User: The target is a DinB-like domain-containing protein from Paenibacillus.

Target sequence: MKAVNRVQKNSLIASFHEWHDWIRRWSMQQNAPWDQPIAEGKWTAREMVCHMMRWDRYFWEGAISIIASGEKEQIQIQHLDYDLFNEAAREYARKISTEELMQETLKYRELIIRSLYELVDEDWSYPYKGLDGNPFTLQSYVEDFIWHDRHHMKQLESMQQLEA

Starting minibinder: SAEVAALLARLRRNTAQTEQLVAVDGDKVTERIRERAERLVREGKAALAAEEDDEDVLEDLLERLFFIRFSFGSLG

A model of the two together, with the target as the first chain:
Amino acid sequence: MKAVNRVQKNSLIASFHEWHDWIRRWSMQQNAPWDQPIAEGKWTAREMVCHMMRWDRYFWEGAISIIASGEKEQIQIQHLDYDLFNEAAREYARKISTEELMQETLKYRELIIRSLYELVDEDWSYPYKGLDGNPFTLQSYVEDFIWHDRHHMKQLESMQQLEA
Amino acid sequence: SAEVAALLARLRRNTAQTEQLVAVDGDKVTERIRERAERLVREGKAALAAEEDDEDVLEDLLERLFFIRFSFGSLG
Repeated sequence: MKAVNRVQKNSLIASFHEWHDWIRRWSMQQNAPWDQPIAEGKWTAREMVCHMMRWDRYFWEGAISIIASGEKEQIQIQHLDYDLFNEAAREYARKISTEELMQETLKYRELIIRSLYELVDEDWSYPYKGLDGNPFTLQSYVEDFIWHDRHHMKQLESMQQLEA
Repeated sequence: SAEVAALLARLRRNTAQTEQLVAVDGDKVTERIRERAERLVREGKAALAAEEDDEDVLEDLLERLFFIRFSFGSLG
């Protein structure tokens, strides 16, 4: 397992921060199109942002907060049916206000980022184990979610051609 | 294009990763999850063989491969 050096760590954290700053600015635009589908037949922007937040919350509560507390033995993530998880996130989007959604979105991403800065370089390649025994590394988590963030930012950018 | 090439490179990695998860941990998940993962591996290999150039098709497949890994509880 190849260790992440400090330059790579700082670069990854900067990229992971991109969604936080981007979605904050997106939400501050006049008449942000929260209830418009991101494309024909797809989720609304509100549902998509909630989806992003619920995954951040899941990993904060089940992995990152535990790692930040110094635990090395077992984190609480496990296999799950992602379709059911994502549908629950869509339902949650209908239960909260836009203000609450943005508070939670920024909150959980900030909590994760602060912990990532504070964790030592060696923790980034350490193979933490979830409840199913499969390894979880901070590096893979961050790299995968940077891609996922950018994937959804592209969708939000594509819908921006519409009148606000 | 450079964007399609980057998507294909990621697809190659994610497809291989998912195939490895099925081989190692396929008996630790439900039959529904295992069969879906196997189908996604086949779809990934097919798109790579065809040198798929539709970015929307590639990104949709990549998102499905992204999420199937959580059903195995692995981000390592």

Advisor: All structures and binding outcomes here are computed predictions, not measurements.

User: With the starting design as the reference, is R10V+R69H favourable for binding?

Advisor: No, it is predicted to be very unfavourable. In the reference, binder R10 rests against target W147, and binder R69 forms a salt bridge with target D144. The variant has no reliable placement, and the effects of its two mutations cannot be separated.

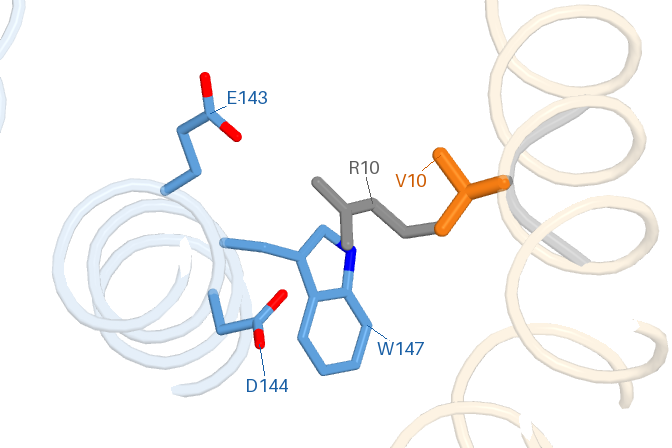
R10V overlaid on the reference near target E143, D144 and W147, with the old side chain gray, the new one orange and target residues blue. Each close-up shows one of several predicted models, with close polar atoms joined by dashes; the discussion ignores those that don't recur across predictions.

User: What affinity change is expected for F67M?

Advisor: None to speak of is expected, so F67 stays. Both side chains reach from binder helix 3 to target H51, W55, Y82 and H148, suggesting that flexible, nonpolar methionine can stand in for the ring.

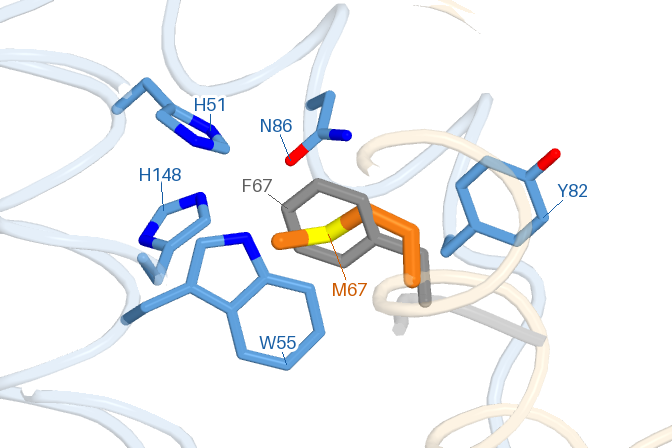
F67M among target H51, W55, Y82, N86 and H148.

User: True or false: R36A+E63Y weakens binding.

Advisor: False, predicted binding is stronger, and this becomes the reference. In binder helix 2, A36 gives up arginine's contact with target Y82 and salt bridge to D83. In helix 3, E63 hydrogen-bonds to target H151 and H152, whereas Y63 bonds to H51 and H152 and lies against W147, H148, H151 and H152. Broader aromatic packing may outweigh the loss, though this step isolates neither mutation.

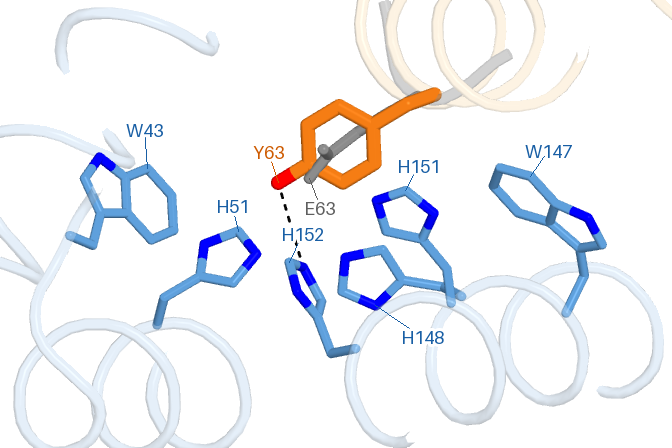
E63Y with target W43, H51, W147, H148, H151 and H152.

User: Does S71Y+L75M impair binding?

Advisor: Yes, modelled binding is severely impaired. Binder S71 hydrogen-bonds to the backbone of target L80, while L75, in the binder's tail, nestles against target F59, I77, F136 and Y141. Tyrosine may be too bulky so near the backbone, but the variant's placement is too uncertain to tell.

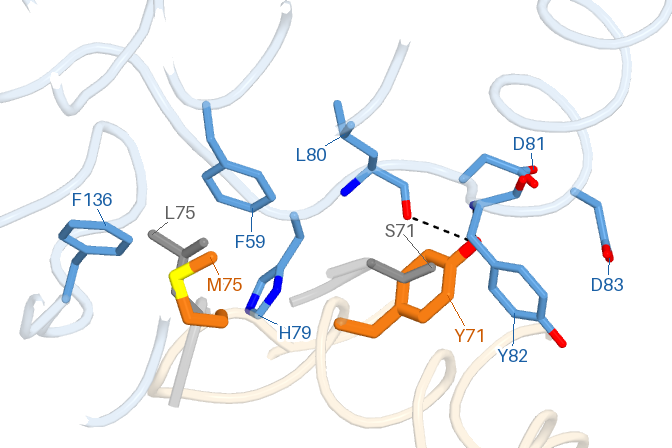
S71Y+L75M with target F59, H79, L80, D81, Y82, D83 and F136.

User: Is complex formation favoured or disfavoured by E59K?

Advisor: Strongly disfavoured, the prediction says. Binder E59, in helix 3, hydrogen-bonds to target H151 and pairs with K154. No dependable complex emerges for the variant, but lysine would plausibly turn that charge attraction into repulsion.

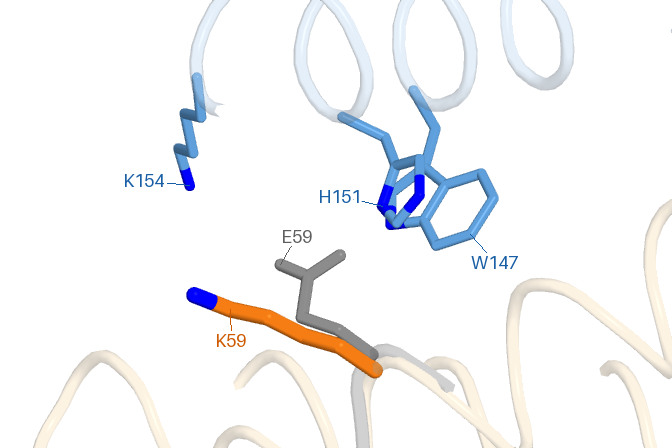
E59K beside target W147, H151 and K154.

User: Is A36E+F70L a favourable change?

Advisor: Yes, it is predicted to be highly favourable and becomes the reference. Binder E36 touches and hydrogen-bonds to target Y82, where alanine has no lasting contact. Binder L70 keeps phenylalanine's packing against target W55, F59 and F145 but loses its backbone bond to L80. Binder D25 and V29 also gain contact with target H79. Leucine may fit this aromatic pocket more easily, though either mutation could supply the gain.

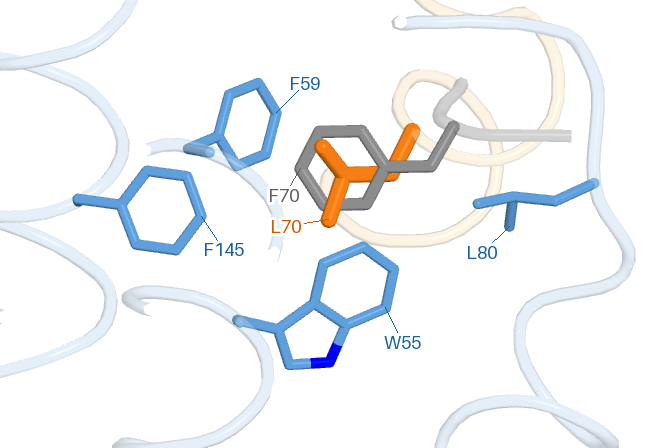
F70L with target W55, F59, L80 and F145.

User: How is affinity expected to change with R69P?

Advisor: Hardly at all in the prediction, so R69 stays. Proline loses the salt bridge to target D144, and binder E36 lets go of target Y82, while binder E59 gains packing against target W147. The bridge seems dispensable here, although the contacts do not explain why helix 3 tolerates proline.

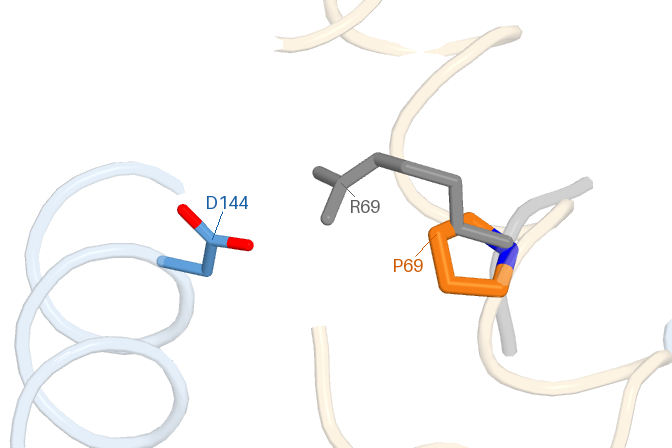
R69P beside target D144.

User: True or false: V29W+E36R makes a weaker binder.

Advisor: True, predicted binding is much weaker. V29, in a binder loop, leans on target H79, whereas W29 only grazes N134. Binder R36 keeps the hydrogen bond to target Y82 without the packing, and binder D25 loses its bonds to target H79 and N134. The large tryptophan may unsettle this region, but arginine could contribute too.

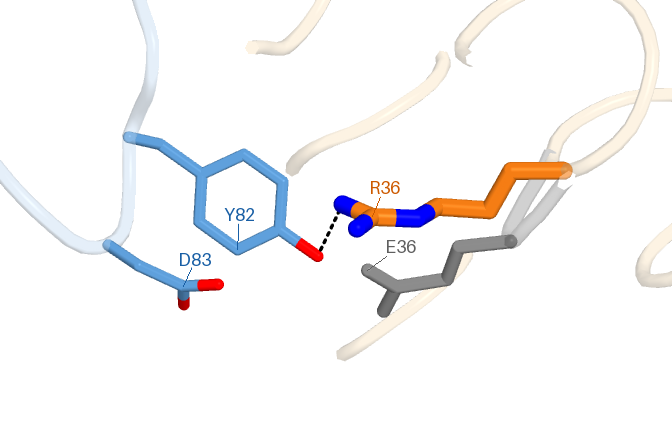
E36R beside target Y82 and D83.

User: Is binding impaired by E59F+F66V?

Advisor: Yes, computed binding falls sharply, with no trustworthy arrangement of the complex. Phenylalanine cannot replace binder E59's polar bonds to target H151 and K154. Valine probably also covers less of target D144, F145 and H148 than binder F66 does. Either loss could matter.

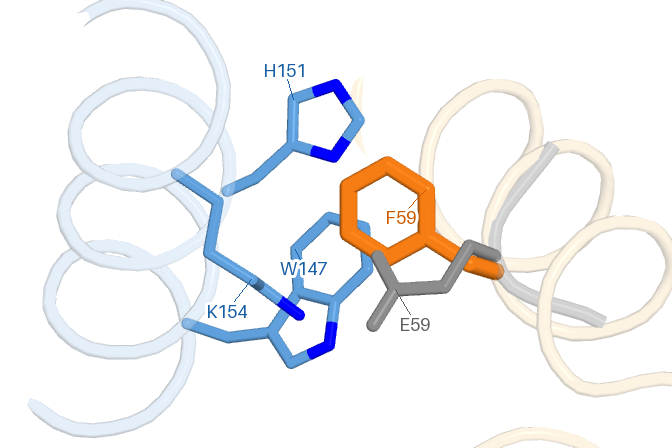
E59F overlaid on the reference near target W147, H151 and K154.

User: Does L62F favour or disfavour the complex?

Advisor: It is predicted to disfavour it heavily. Binder L62, in helix 3, sits against target W147. A larger, rigid ring may not fit there, although the variant cannot be positioned well enough to show a clash.

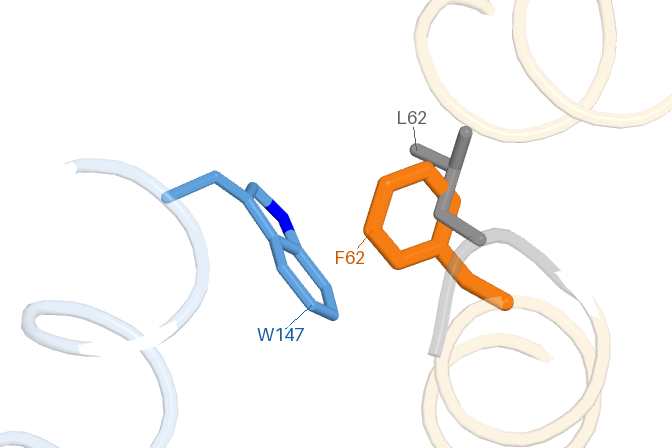
L62F beside target W147.

User: Would L7D be favourable for binding?

Advisor: Yes, it is favourable in the prediction and becomes the reference. Both side chains, in binder helix 1, merely brush target W147. Elsewhere, binder E3 gains a salt bridge to target K154, binder E59 packs against target H151, and binder L75 gains a backbone bond to target P135. Some packing with target H79 and L80 disappears. The benefit looks indirect, and its cause is unclear.

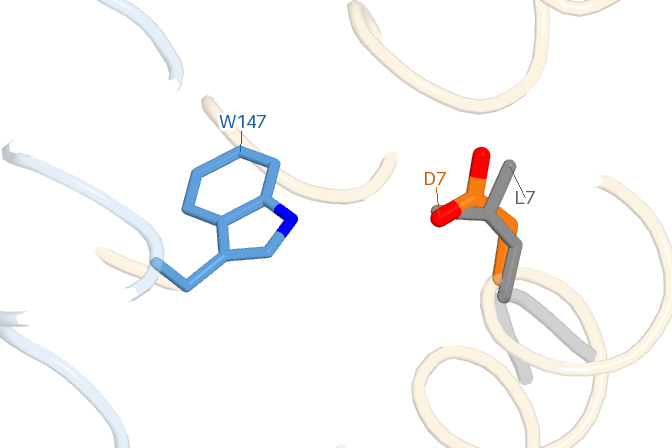
L7D beside target W147.

User: What is the expected affinity change for Y63D?

Advisor: A predicted decrease. Binder D63 still touches target W147 and H151 but loses tyrosine's contacts with H148 and H152, including the hydrogen bond. Binder E3 also parts from target K154. Aspartate seems too short to span this histidine-rich patch.

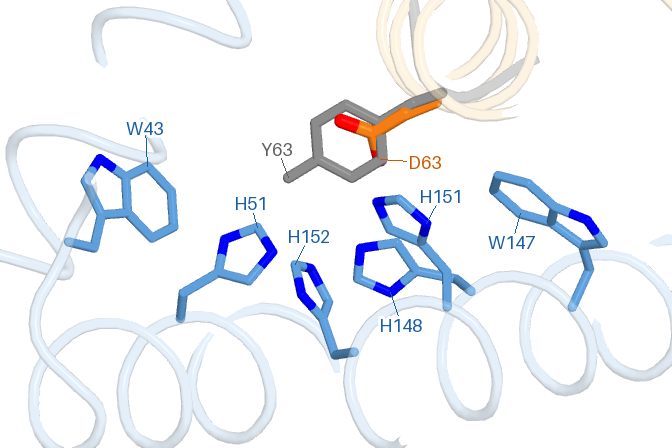
Y63D with target W43, H51, W147, H148, H151 and H152.

User: True or false: I68W+G73Y weakens the interaction.

Advisor: True, modelled binding is far weaker. Binder I68 contacts target Y82, while W68 finds no stable partner. G73, in the binder's tail, only skims the target, whereas Y73 meets target F136 and hydrogen-bonds to S140 and D144. The binder shifts, and its L21 and D25 lose their hold on the target loop and strand around H79 and N134. The added bulk apparently costs more than the new contacts repay.

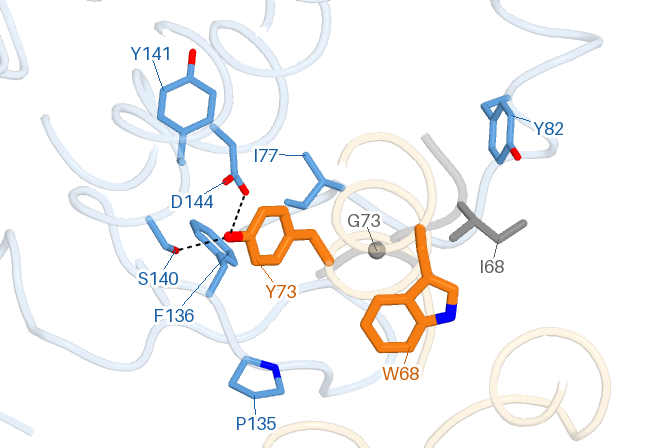
I68W+G73Y with target I77, Y82, P135, F136, S140, Y141 and D144.

User: Does L70Y+S74K harm binding?

Advisor: Yes, predicted binding suffers greatly. Binder Y70 keeps leucine's contact with target F59, trades W55 for F145 and hydrogen-bonds to D144. In the binder's tail, S74 touches target N134 and bonds to the P135 backbone, while K74 scarcely reaches target H79 and D132. Binder F72 also loses its backbone bond to target N134. This step alone cannot divide the blame.

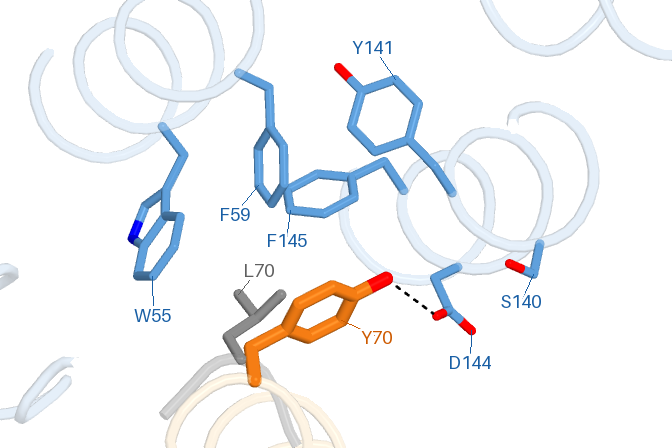
L70Y with target W55, F59, S140, Y141, D144 and F145.

User: Is complex formation favoured or disfavoured by E3I?

Advisor: Neither, according to the prediction, so E3 stays. Isoleucine at this end of binder helix 1 loses the salt bridge to target K154 and makes no lasting contact. That bridge is therefore unlikely to explain the benefit of L7D.

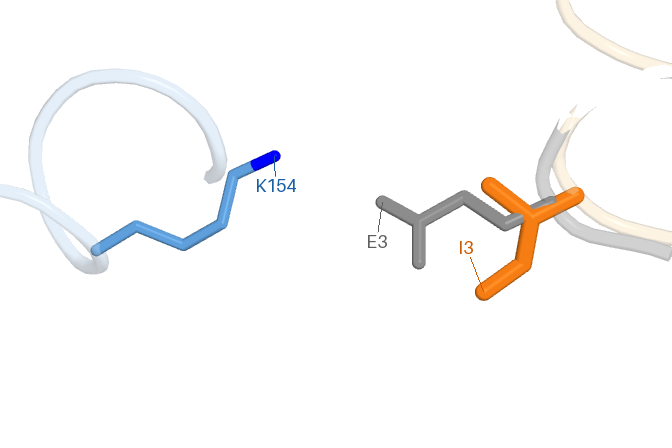
E3I beside target K154.

User: Is F72R+L75I favourable for binding?

Advisor: No, the computed effect is very unfavourable. Binder R72 loses F72's backbone bond to target N134. Binder L75 lies against target F59, F136, Y141, D144 and F145 and makes backbone bonds with P135 and T137, whereas I75 holds none of these. The tail appears to come loose, perhaps through isoleucine's different branching, the new charge, or both.

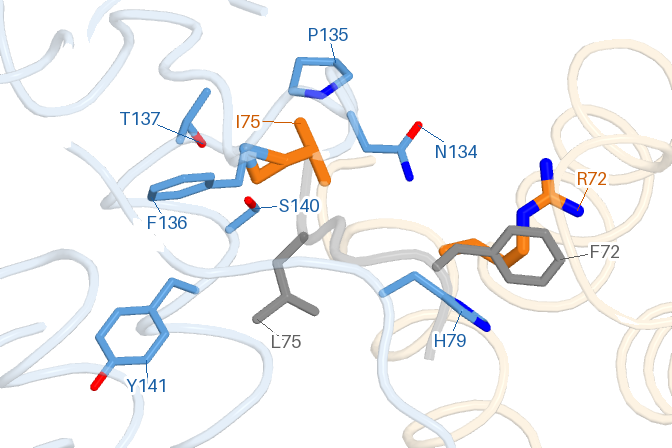
F72R+L75I with target H79, N134, P135, F136, T137, S140 and Y141.

User: What affinity change is expected for L70Y alone?

Advisor: A large predicted decrease. Binder Y70 retains leucine's contacts with target W55 and F59, adding F145 and a hydrogen bond to D144. However, binder L21 leaves target N134, and binder L75 loses its backbone bond to target T137. The larger, more polar side chain may disturb how the binder sits, and it does harm even without S74K.

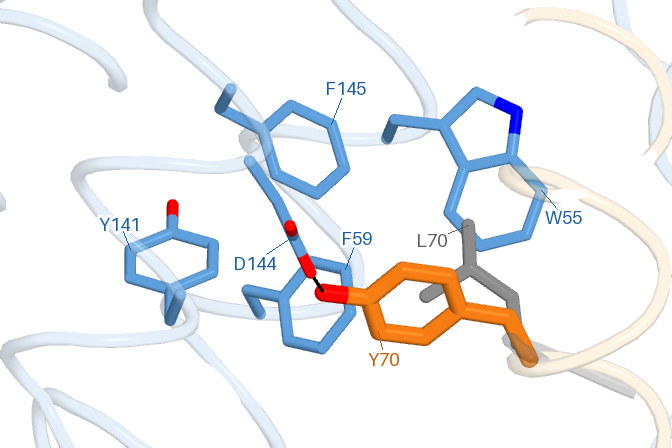
L70Y with target W55, F59, Y141, D144 and F145.

User: Which design is best overall?

Advisor: The reference carrying L7D+R36E+E63Y+F70L relative to the start. It is predicted to bind far better than the starting design, with a confidently modelled interface.

Its sequence: SAEVAADLARLRRNTAQTEQLVAVDGDKVTERIREEAERLVREGKAALAAEEDDEDVLEDLLYRLFFIRLSFGSLG

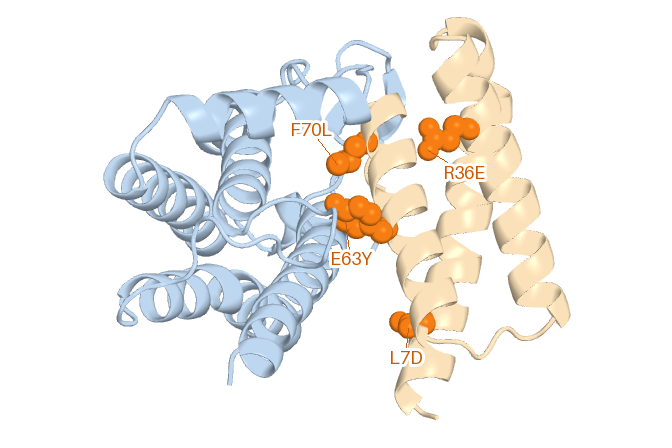
The whole complex, with the target pale blue, the binder pale orange and side chains that differ from the start as orange spheres.

User: What does this target want from a binder?

Advisor: The predictions favour a helix 3 that fits closely against the target's aromatic residues and histidines. On the binder, that means leucine at 62 against target W147, tyrosine at 63 across target H148, H151 and H152, phenylalanine or methionine at 67, and leucine at 70 against target W55 and F59. Glutamate at 59 suits target K154.

The best design also keeps binder F66 and I68 for packing, small residues at 71, 73 and 74, and L75 anchoring the tail, with E36 against target Y82, although the evidence for these comes from paired mutations. Binder D7 seems to help indirectly, while the salt bridges from binder E3 and R69 appear optional.

The predictions argue against lysine at binder position 59, aspartate at 63, phenylalanine at 62, tyrosine at 70 and, less certainly, extra bulk at 29 or around the tail. Added contacts appear to count for little when they displace existing ones near target H79 and N134.